Tuning a nanobody against a HicA-family toxin

The target is a HicA-family toxin from a bacterial type II toxin-antitoxin system; the sequence used may be one domain of the protein. HicA toxins typically cut RNA and are held in check by a partner antitoxin, HicB.

Target sequence: MTRLPSPTGEEIIKALSKIGFQPVSQRGSHVKLRHVDGRTTIVPIHKGESIGKGLTAKILRDVDISKEEFLLLLSQ

The binder is a nanobody, a single antibody domain that reaches its target mainly through three loops, CDR1, CDR2 and CDR3. Its residues are numbered sequentially along the chain, not by an antibody scheme.

Starting nanobody: QVQLVESGGRLVQTGGSLRLSCAASGDINSIAIIGWFRQAPGKEREFVAAITWSDGAQYYADSVAGRFTISRDNAKNTVALQMNSLKPEDTAIYYCAALVRRGRHKRKLYWGQGTQVTVSS

Predicted starting complex, target first:
């Protein structure tokens, strides 16, 4: 029985790329993603580290997608 | 576009079983993943289970793992949720939802209208 994974920064970047967010710059471990419509967010990438719920919620607000859409994006 | 219609919600006793169905129509070949969310009164909608359209990989919330099984019938374009060992806390409106590809970098989430499941003591 497969459980939904806790997302890492890399998994978040991969999920958001499916809806058009692309890396545009990086400062240290923090990657800035941008969509052609002007939306942006910042995702930390630390190998093997999951992103906490607070930062995940901020990222979802930045990119203006629902929690439900995000969970499904992670699963594909 | 994609249309989703849920069925099967009803009143059941604690410990009972129930099978929900979601019929998908329209541009079904563009579905990436389809599944179930639920919302109890006064609570946020929460993930229940999902299945990828192409390879059938299954995902479950911790709260239902081992009790619920998601499956699909590609010939009938339906997704089922078999719910066993039901508890009062499973009482909710259950929504079918599908994430559909709408281009190279575009996805859209479609929702059904919901079906009520009530688990009595």
């Amino acid at each position: 029985m497969t459980r939904l994974p806790s997302p890492t920064g890399e998994e978040i970047i991969k999920a958001l790329s499916k809806i058009g967010f692309q890396p545009v710059s990086q400062r240290g471990s923090h990657v800035k993603l941008r969509h052609v419509d002007g939306r942006t967010t910042i995702v930390p990438i630390h190998k093997g580290e999951s992103i906490g719920k607070g930062l995940t919620a901020k990222i979802l607000r930045d990119v203006d997608i629902s929690k439900e859409e995000f969970l499904l994006l992670l699963s594909q | 576009q994609v249309q989703l219609v849920e069925s099967g919600g009803r009143l059941v006793q604690t410990g009972g079983s129930l099978r929900l169905s979601c019929a998908a129509s329209g541009d079904i070949n563009s579905i990436a993943i389809i599944g179930w969310f639920r919302q109890a009164p006064g609570k946020e909608r929460e993930f229940v289970a999902a299945i990828t359209w192409s390879d059938g990989a299954q995902y479950y919330a911790d709260s239902v793992a081992g009790r619920f099984t998601i499956s699909r019938d590609n010939a009938k374009n339906t997704v089922a949720l078999q719910m066993n060992s039901l508890k009062p806390e499973d009482t909710a409106i259950y929504y079918c939802a599908a994430l559909v590809r709408r281009g190279r970098h575009k996805r859209k989430l479609y929702w059904g209208q919901g079906t009520q499941v009530t688990v009595s003591s």

Both the structures and the effects of the sequence changes were computed, the effects being inferred from how a structure prediction model rated each interface; nothing was measured.

In the starting model, the nanobody sat against the target's last helix. From CDR1, Ile33 packed on the target's Leu72 and Ser75. From CDR3, Leu99 lay against Glu69, Leu72 and Leu73, and Leu109 against Glu68 and Glu69. The framework added Phe37 and Trp111 on the same helix, a salt bridge from Glu44 to the target's Lys67, and another from Asp62 to the target's Arg3. In CDR2, the side chain of Tyr59 hydrogen-bonded to the backbone of Ser75. Farther along CDR3, His105 and Arg107 reached a second patch of the target, Ser17 to Gly20. This design was the first baseline, and each round edited the baseline of the moment.

Round 1. With p.Ile33Tyr and p.Arg107Gln, the nanobody's predicted grip on the target was far looser than before, so the baseline stayed. Ile33 had packed on the target's Leu72 and Ser75, and Arg107 on its Ile19. The model found no dependable placement for the variant, so its new contacts cannot be read. One plausible reason is that tyrosine was too bulky for the spot isoleucine had filled, though the two edits were not separated.

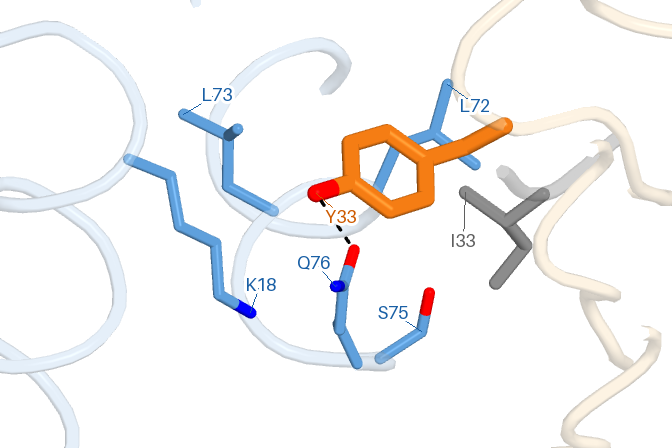
Close-up of p.Ile33Tyr, with the old side chain in gray, the new one in orange and target residues, including Leu72, Ser75 and Gln76, in blue. Here and below, any dashes link polar atoms that lie close in one sampled model; a bond that most other predictions lack is treated as absent in the text.

Round 2. Per the model, p.Tyr59Phe with p.Leu109Asp probably lowered affinity for the target by a wide margin, and the baseline was kept. Phenylalanine lacks the hydroxyl group that tyrosine had used to bond to the backbone of Ser75. Leu109 had packed on the target's Glu68 and Glu69, where an aspartate would probably be repelled, like charge against like. The variant's pose was too uncertain to show which edit mattered more.

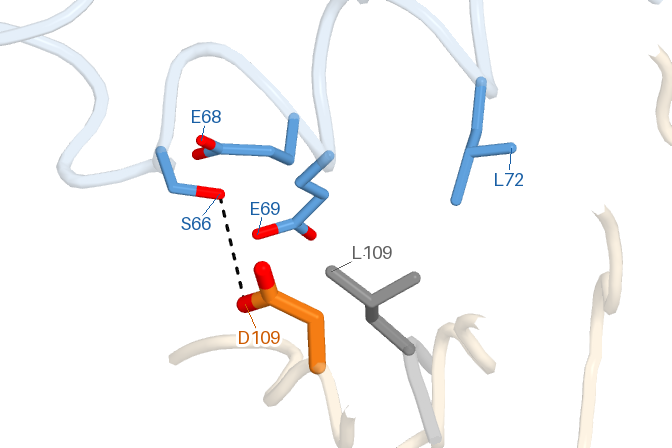
Close-up of p.Leu109Asp beside the target's Ser66, Glu68, Glu69 and Leu72.

Round 3. The pair p.Ala50Met and p.Gln58Leu, both in CDR2, rendered the binder less potent at binding the target, by prediction, and was not carried forward. Ala50 had only grazed the target's Leu72, and Gln58 had no lasting contact with the target. Methionine is much larger than alanine and may have crowded that close approach, but the model gave no trustworthy pose to confirm it.

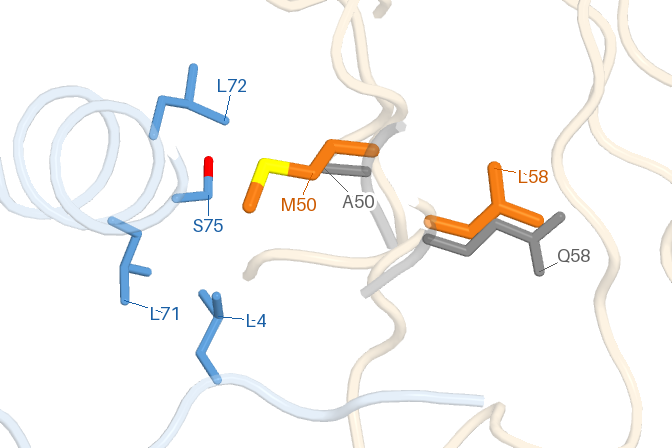
Close-up of p.Ala50Met and p.Gln58Leu near the target's Leu4, Leu71, Leu72 and Ser75.

Round 4. After p.Ala32Ser and p.Arg107Met, the predicted affinity for the target was about the same, and the baseline was left unchanged. Ala32 had made only slight contact with the target's Gln76; Ser32 hydrogen-bonded to it. Met107 still packed on Ile19, as the arginine had. A backbone hydrogen bond between His105 and the target's Gly20 disappeared. The likeliest reading is that small gains and losses roughly cancelled.

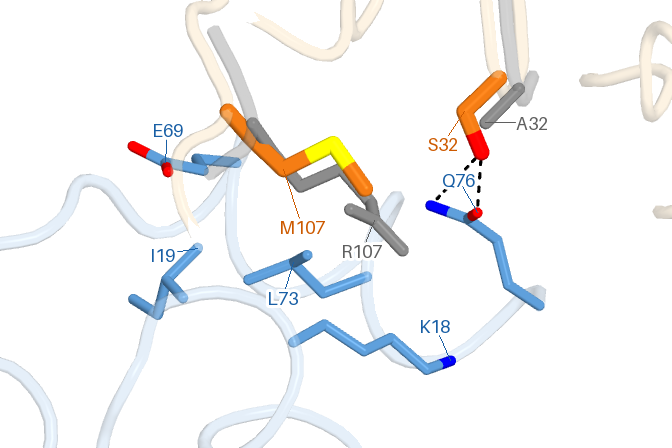
Close-up of p.Arg107Met and p.Ala32Ser with the target's Lys18, Ile19, Glu69, Leu73 and Gln76.

Round 5. The next edits evaluated were p.Gln58Thr and p.Tyr59Asn. This binder was predicted to bind more strongly than the baseline, and it became the new one. Residue 58 had no steady target contact before or after. Asn59 still packed on the target's Ser75 but gave up tyrosine's hydrogen bond to that residue's backbone. Elsewhere, Phe37 gained contact with Leu71, while Leu109 lost its packing on Glu69. The local contacts do not account for the gain; a smaller side chain at 59 may simply have let the surfaces settle differently.

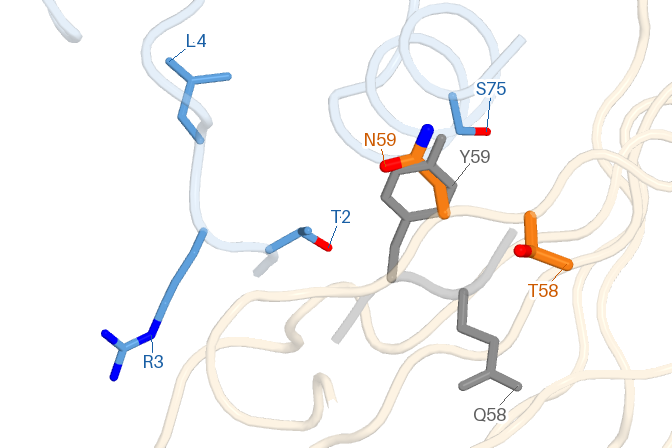
Close-up of p.Tyr59Asn and p.Gln58Thr near the target's Thr2, Arg3, Leu4 and Ser75.

Round 6. By the model's reckoning, the variant with p.Gly35Phe and p.Arg107Asp was a far weaker binder than the baseline, which therefore stood. Gly35, in CDR1, had just brushed the target's Leu72. In the current baseline, Arg107 packed on Ile19 and its side chain hydrogen-bonded to the backbone of Lys18. Aspartate is shorter and probably could not keep that apolar packing, while phenylalanine is a very large replacement for glycine. With no reliable pose, the blame cannot be divided.

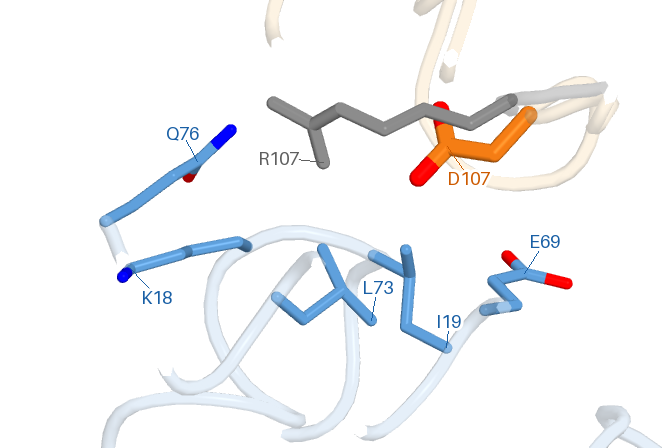
Close-up of p.Arg107Asp, laid onto the earlier design's pose, by the target's Lys18, Ile19, Glu69, Leu73 and Gln76.

Round 7. With p.Ile33Thr and p.Arg107Leu, the predicted grip on the target was looser than before, and the baseline did not change. Thr33 kept its packing on Leu72 and exchanged its packing on Gln76 for a hydrogen bond. Leu107 stayed on Ile19 but lost arginine's bond to the backbone of Lys18. Threonine is more polar than isoleucine, so it probably gained less from lying against the target's leucine.

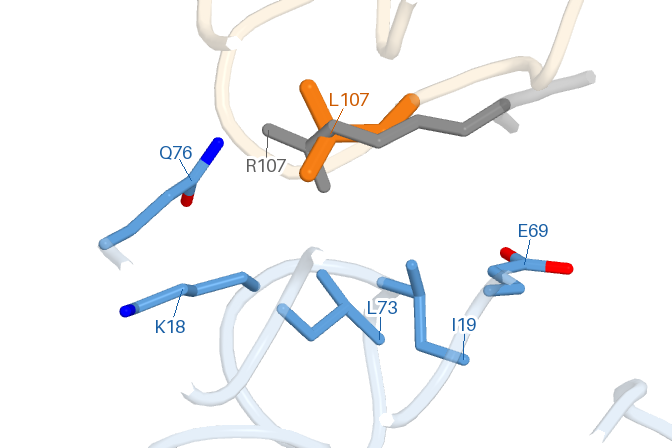
Close-up of p.Arg107Leu with the target's Lys18, Ile19, Glu69, Leu73 and Gln76.

Round 8. Per the model, p.Asn59His together with p.Leu99His probably lowered affinity for the target severely, so neither was kept. Asn59 had packed on Ser75, and Leu99 on Glu69, Leu72 and Leu73. Histidine is more polar than leucine and presumably a poor match for the two target leucines. The variant had no dependable pose, and the part played by residue 59 remains open.

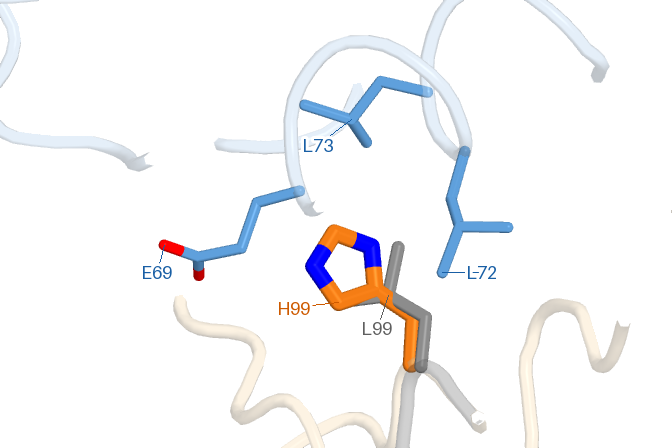
Close-up of p.Leu99His against the target's Glu69, Leu72 and Leu73.

Round 9. The edits p.Ile33Val and p.His105Tyr rendered the binder more potent at binding the target, by prediction, and both entered the baseline. Val33 held the same neighbors as isoleucine, Leu72 and Gln76. Tyr105 likewise packed on the target's Ile19 and Gly20, as histidine had, but with a larger aromatic ring, which may have covered them better. Thr52 and Asn59 both gained side-chain hydrogen bonds to the backbone of Ser75, and Leu109 regained Glu69. The two edits were not tested apart.

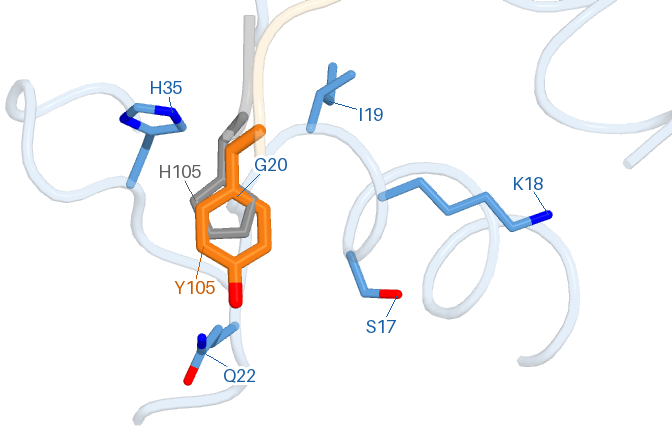
Close-up of p.His105Tyr with the target's Ser17, Lys18, Ile19, Gly20, Gln22 and His35.

Round 10. After p.Ala50Met and p.Asn59Leu, the predicted affinity for the target was lower, and the baseline remained. Contact at the edited sites actually grew: Met50 packed on Leu71, Leu72 and Ser75, and Leu59 on Thr2, Arg3 and Leu4. The cost showed elsewhere, as Thr52 and residue 59 lost their hydrogen bonds to Ser75, Leu99 its packing on Glu69, and Tyr105 its packing on Ile19. The larger side chains probably shifted the nanobody away from better contacts.

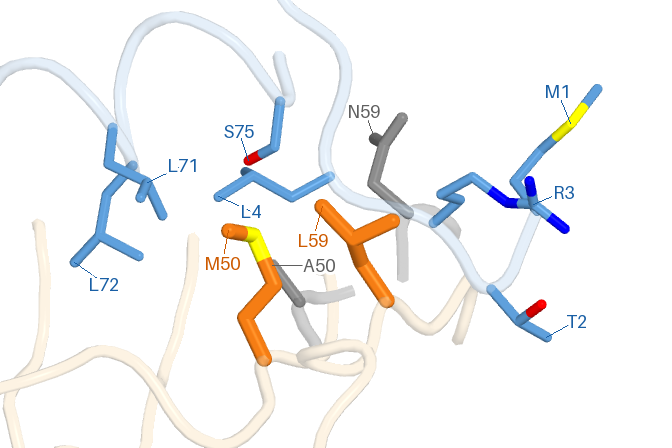
Close-up of p.Asn59Leu and p.Ala50Met near the target's Met1, Thr2, Arg3, Leu4, Leu71, Leu72 and Ser75.

Round 11. Next, p.Val33Pro and p.Gly35Ser were evaluated in CDR1. This binder was predicted to bind far more weakly than the baseline, which was retained. Val33 had packed on Leu72 and Gln76, while Gly35 barely met Leu72. Proline restricts the backbone and may have disturbed the loop's shape. No confident placement emerged, so the effect of the serine cannot be singled out.

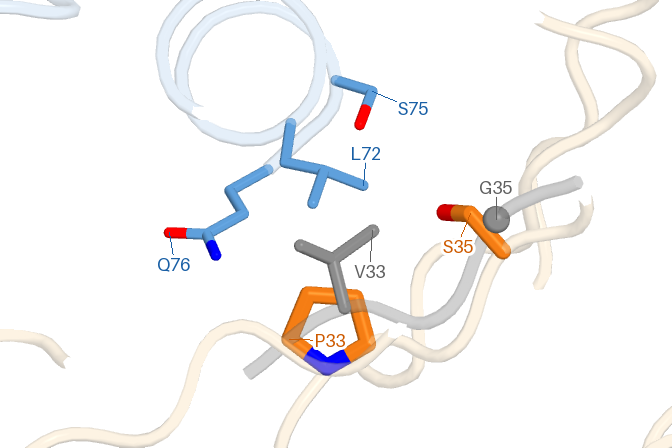
Close-up of p.Val33Pro and p.Gly35Ser facing the target's Leu72, Ser75 and Gln76.

Round 12. By the model's reckoning, the variant with p.Gly35Asn and p.Tyr105Thr was a far weaker binder than the baseline, and it was dropped. Tyr105 had packed on the target's Ile19 and Gly20. Threonine has no aromatic ring and is much smaller, so it probably left that patch poorly covered. Asn35 replaced a glycine lying close to Leu72 and may have contributed, but the pose was too unsure to tell.

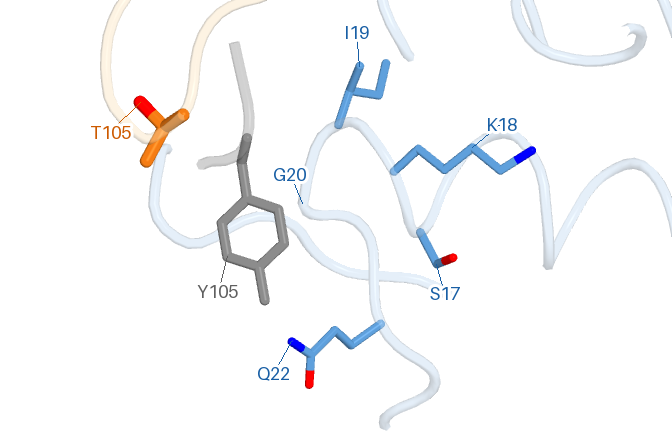
Close-up of p.Tyr105Thr, laid onto the earlier design's pose, with the target's Ser17, Lys18, Ile19, Gly20 and Gln22.

Round 13. With p.Asn59Ser and p.Leu109Lys, the predicted grip on the target was far looser than before, and the baseline held. Ser59 only skimmed Thr2 and Ser75, without asparagine's hydrogen bond. Lys109 gave up leucine's packing on Glu68 and Glu69 for a hydrogen bond to Ser66, and Arg107 came off Ile19. Opposite charge might have been expected to help lysine beside two glutamates, but no salt bridge appeared; the lost packing probably outweighed the new bond.

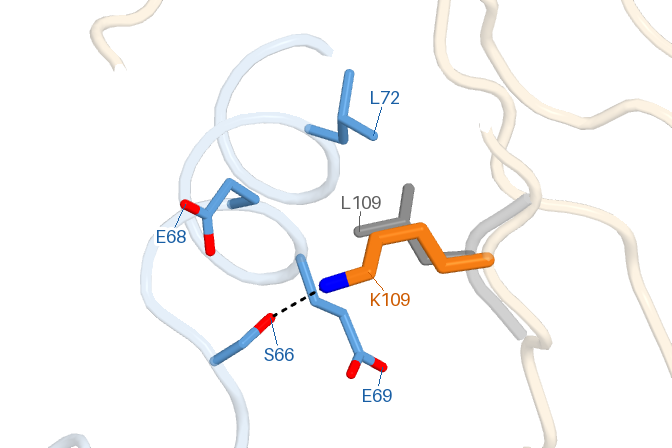
Close-up of p.Leu109Lys with the target's Ser66, Glu68, Glu69 and Leu72.

Round 14. Per the model, p.Val33Ser with p.Tyr105His probably lowered affinity for the target, and the baseline was unchanged. Ser33 hydrogen-bonded to the backbone of Leu72 and packed on Ser75, but no longer on Leu72 or Gln76. His105 kept Ile19 and Gly20 and bonded to the backbone of Ser17. Against these gains, Glu44 lost its salt bridge to Lys67, and Asn59 its contacts with Ser75. Serine's small, polar side chain probably replaced valine's apolar packing poorly.

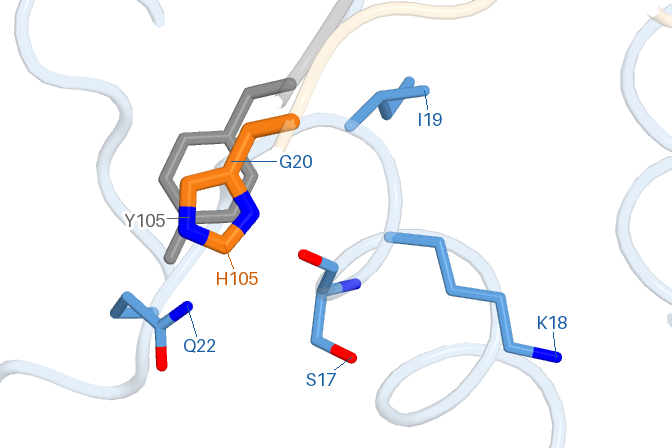
Close-up of p.Tyr105His with the target's Ser17, Lys18, Ile19, Gly20 and Gln22.

Round 15. The edits p.Gly35Leu and p.Leu99Pro rendered the binder far less potent at binding the target, by prediction, and were discarded. Leu99 had packed on Glu69, Leu72 and Leu73; proline is smaller and more rigid, and probably could not fill the same space. Leu35 put bulk where glycine had made only faint contact with Leu72. The model settled on no firm pose, leaving the two effects tangled.

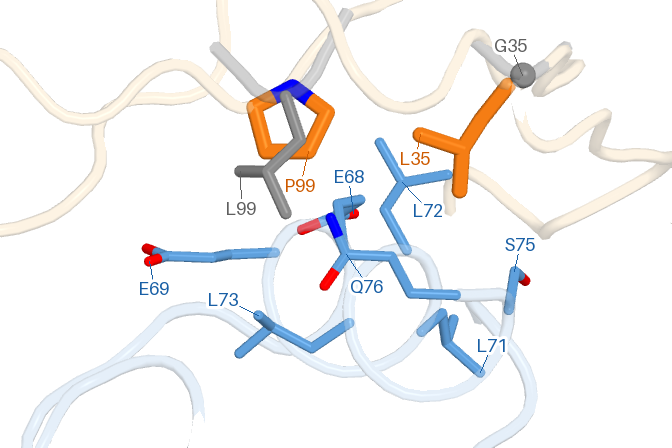
Close-up of p.Leu99Pro and p.Gly35Leu, laid onto the earlier design's pose, near the target's Glu68, Glu69, Leu71, Leu72, Leu73, Ser75 and Gln76.

Round 16. After p.Ile34Val and p.Arg107Tyr, the predicted affinity for the target was higher, and this variant became the baseline. Residue 34 had no steady target contact in either version. Arg107 had packed on Ile19 and bonded to the backbone of Lys18; Tyr107 lost that bond but packed on Lys18, Ile19 and Leu73. Its broad aromatic ring probably made up for the loss, although Asn59 also let go of Ser75 and the valine's share is unknown.

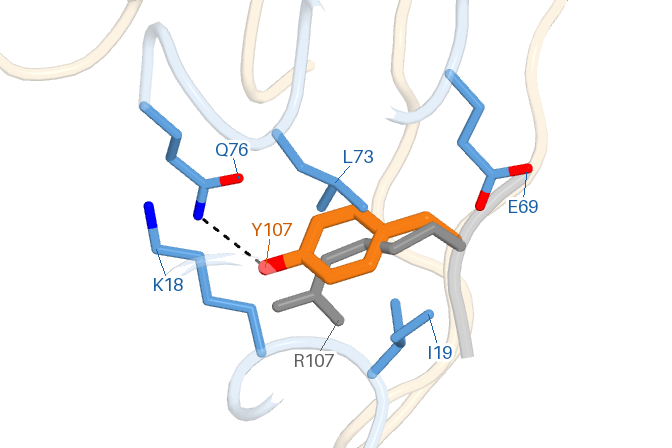
Close-up of p.Arg107Tyr with the target's Lys18, Ile19, Glu69, Leu73 and Gln76.

Round 17. Finally, p.Thr52Gln and p.Asn59Tyr were evaluated. This binder was predicted to bind more weakly than the baseline, which stayed in place. Thr52 had hydrogen-bonded to the backbone of Ser75; Gln52 bonded to the backbones of both Ser75 and Gln76 and packed on them. Tyr59 packed on Thr2 and Ser75, where asparagine had hardly touched the target. These added contacts do not explain the weaker prediction.

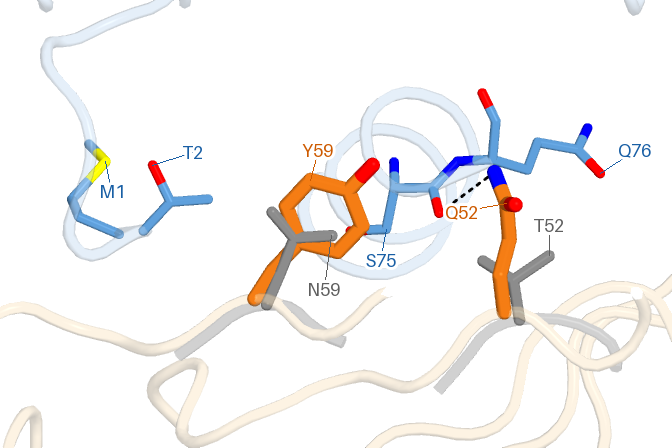
Close-up of p.Thr52Gln and p.Asn59Tyr near the target's Met1, Thr2, Ser75 and Gln76.

The best design overall was therefore the one from round 16, carrying p.Ile33Val, p.Ile34Val, p.Gln58Thr, p.Tyr59Asn, p.His105Tyr and p.Arg107Tyr. It was predicted to bind far better than the start, with moderate confidence in its interface.

Final nanobody: QVQLVESGGRLVQTGGSLRLSCAASGDINSIAVVGWFRQAPGKEREFVAAITWSDGATNYADSVAGRFTISRDNAKNTVALQMNSLKPEDTAIYYCAALVRRGRYKYKLYWGQGTQVTVSS

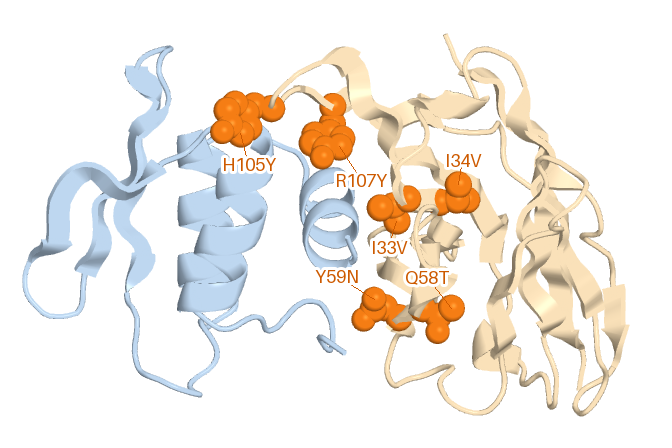
The whole final complex, with the target in pale blue, the binder in pale orange, and the side chains that differ from the start as orange spheres.

What the predictions favor is an apolar surface against the target's last helix, joined to an aromatic one over Lys18 to Gly20. Leucine suited binder positions 99 and 109: histidine and proline at 99, and either charge at 109, came with large predicted losses, though always beside another edit. Position 33 favored a compact apolar side chain, isoleucine or valine; tyrosine, threonine, proline and serine all appeared in weaker variants.

Tyrosine looked best at 105 and 107, over Ile19 and its neighbors. Threonine at 105 and glutamine or aspartate at 107 went with large losses, whereas methionine at 107 was roughly neutral. Position 59 favored asparagine, despite its slight final contact, and every replacement tried there accompanied a loss. Small residues also seem wise where the nanobody runs close to the helix: alanine at 50, and glycine at 35, where all four substitutions coincided with large losses. The charged pairs, Glu44 with Lys67 and Asp62 with Arg3, were never edited, so keeping them is a sensible default, not a tested lesson.

Above all, more contacts did not guarantee a better prediction. Bulk at 50, 52 or 59 could add local packing while the design as a whole fared worse.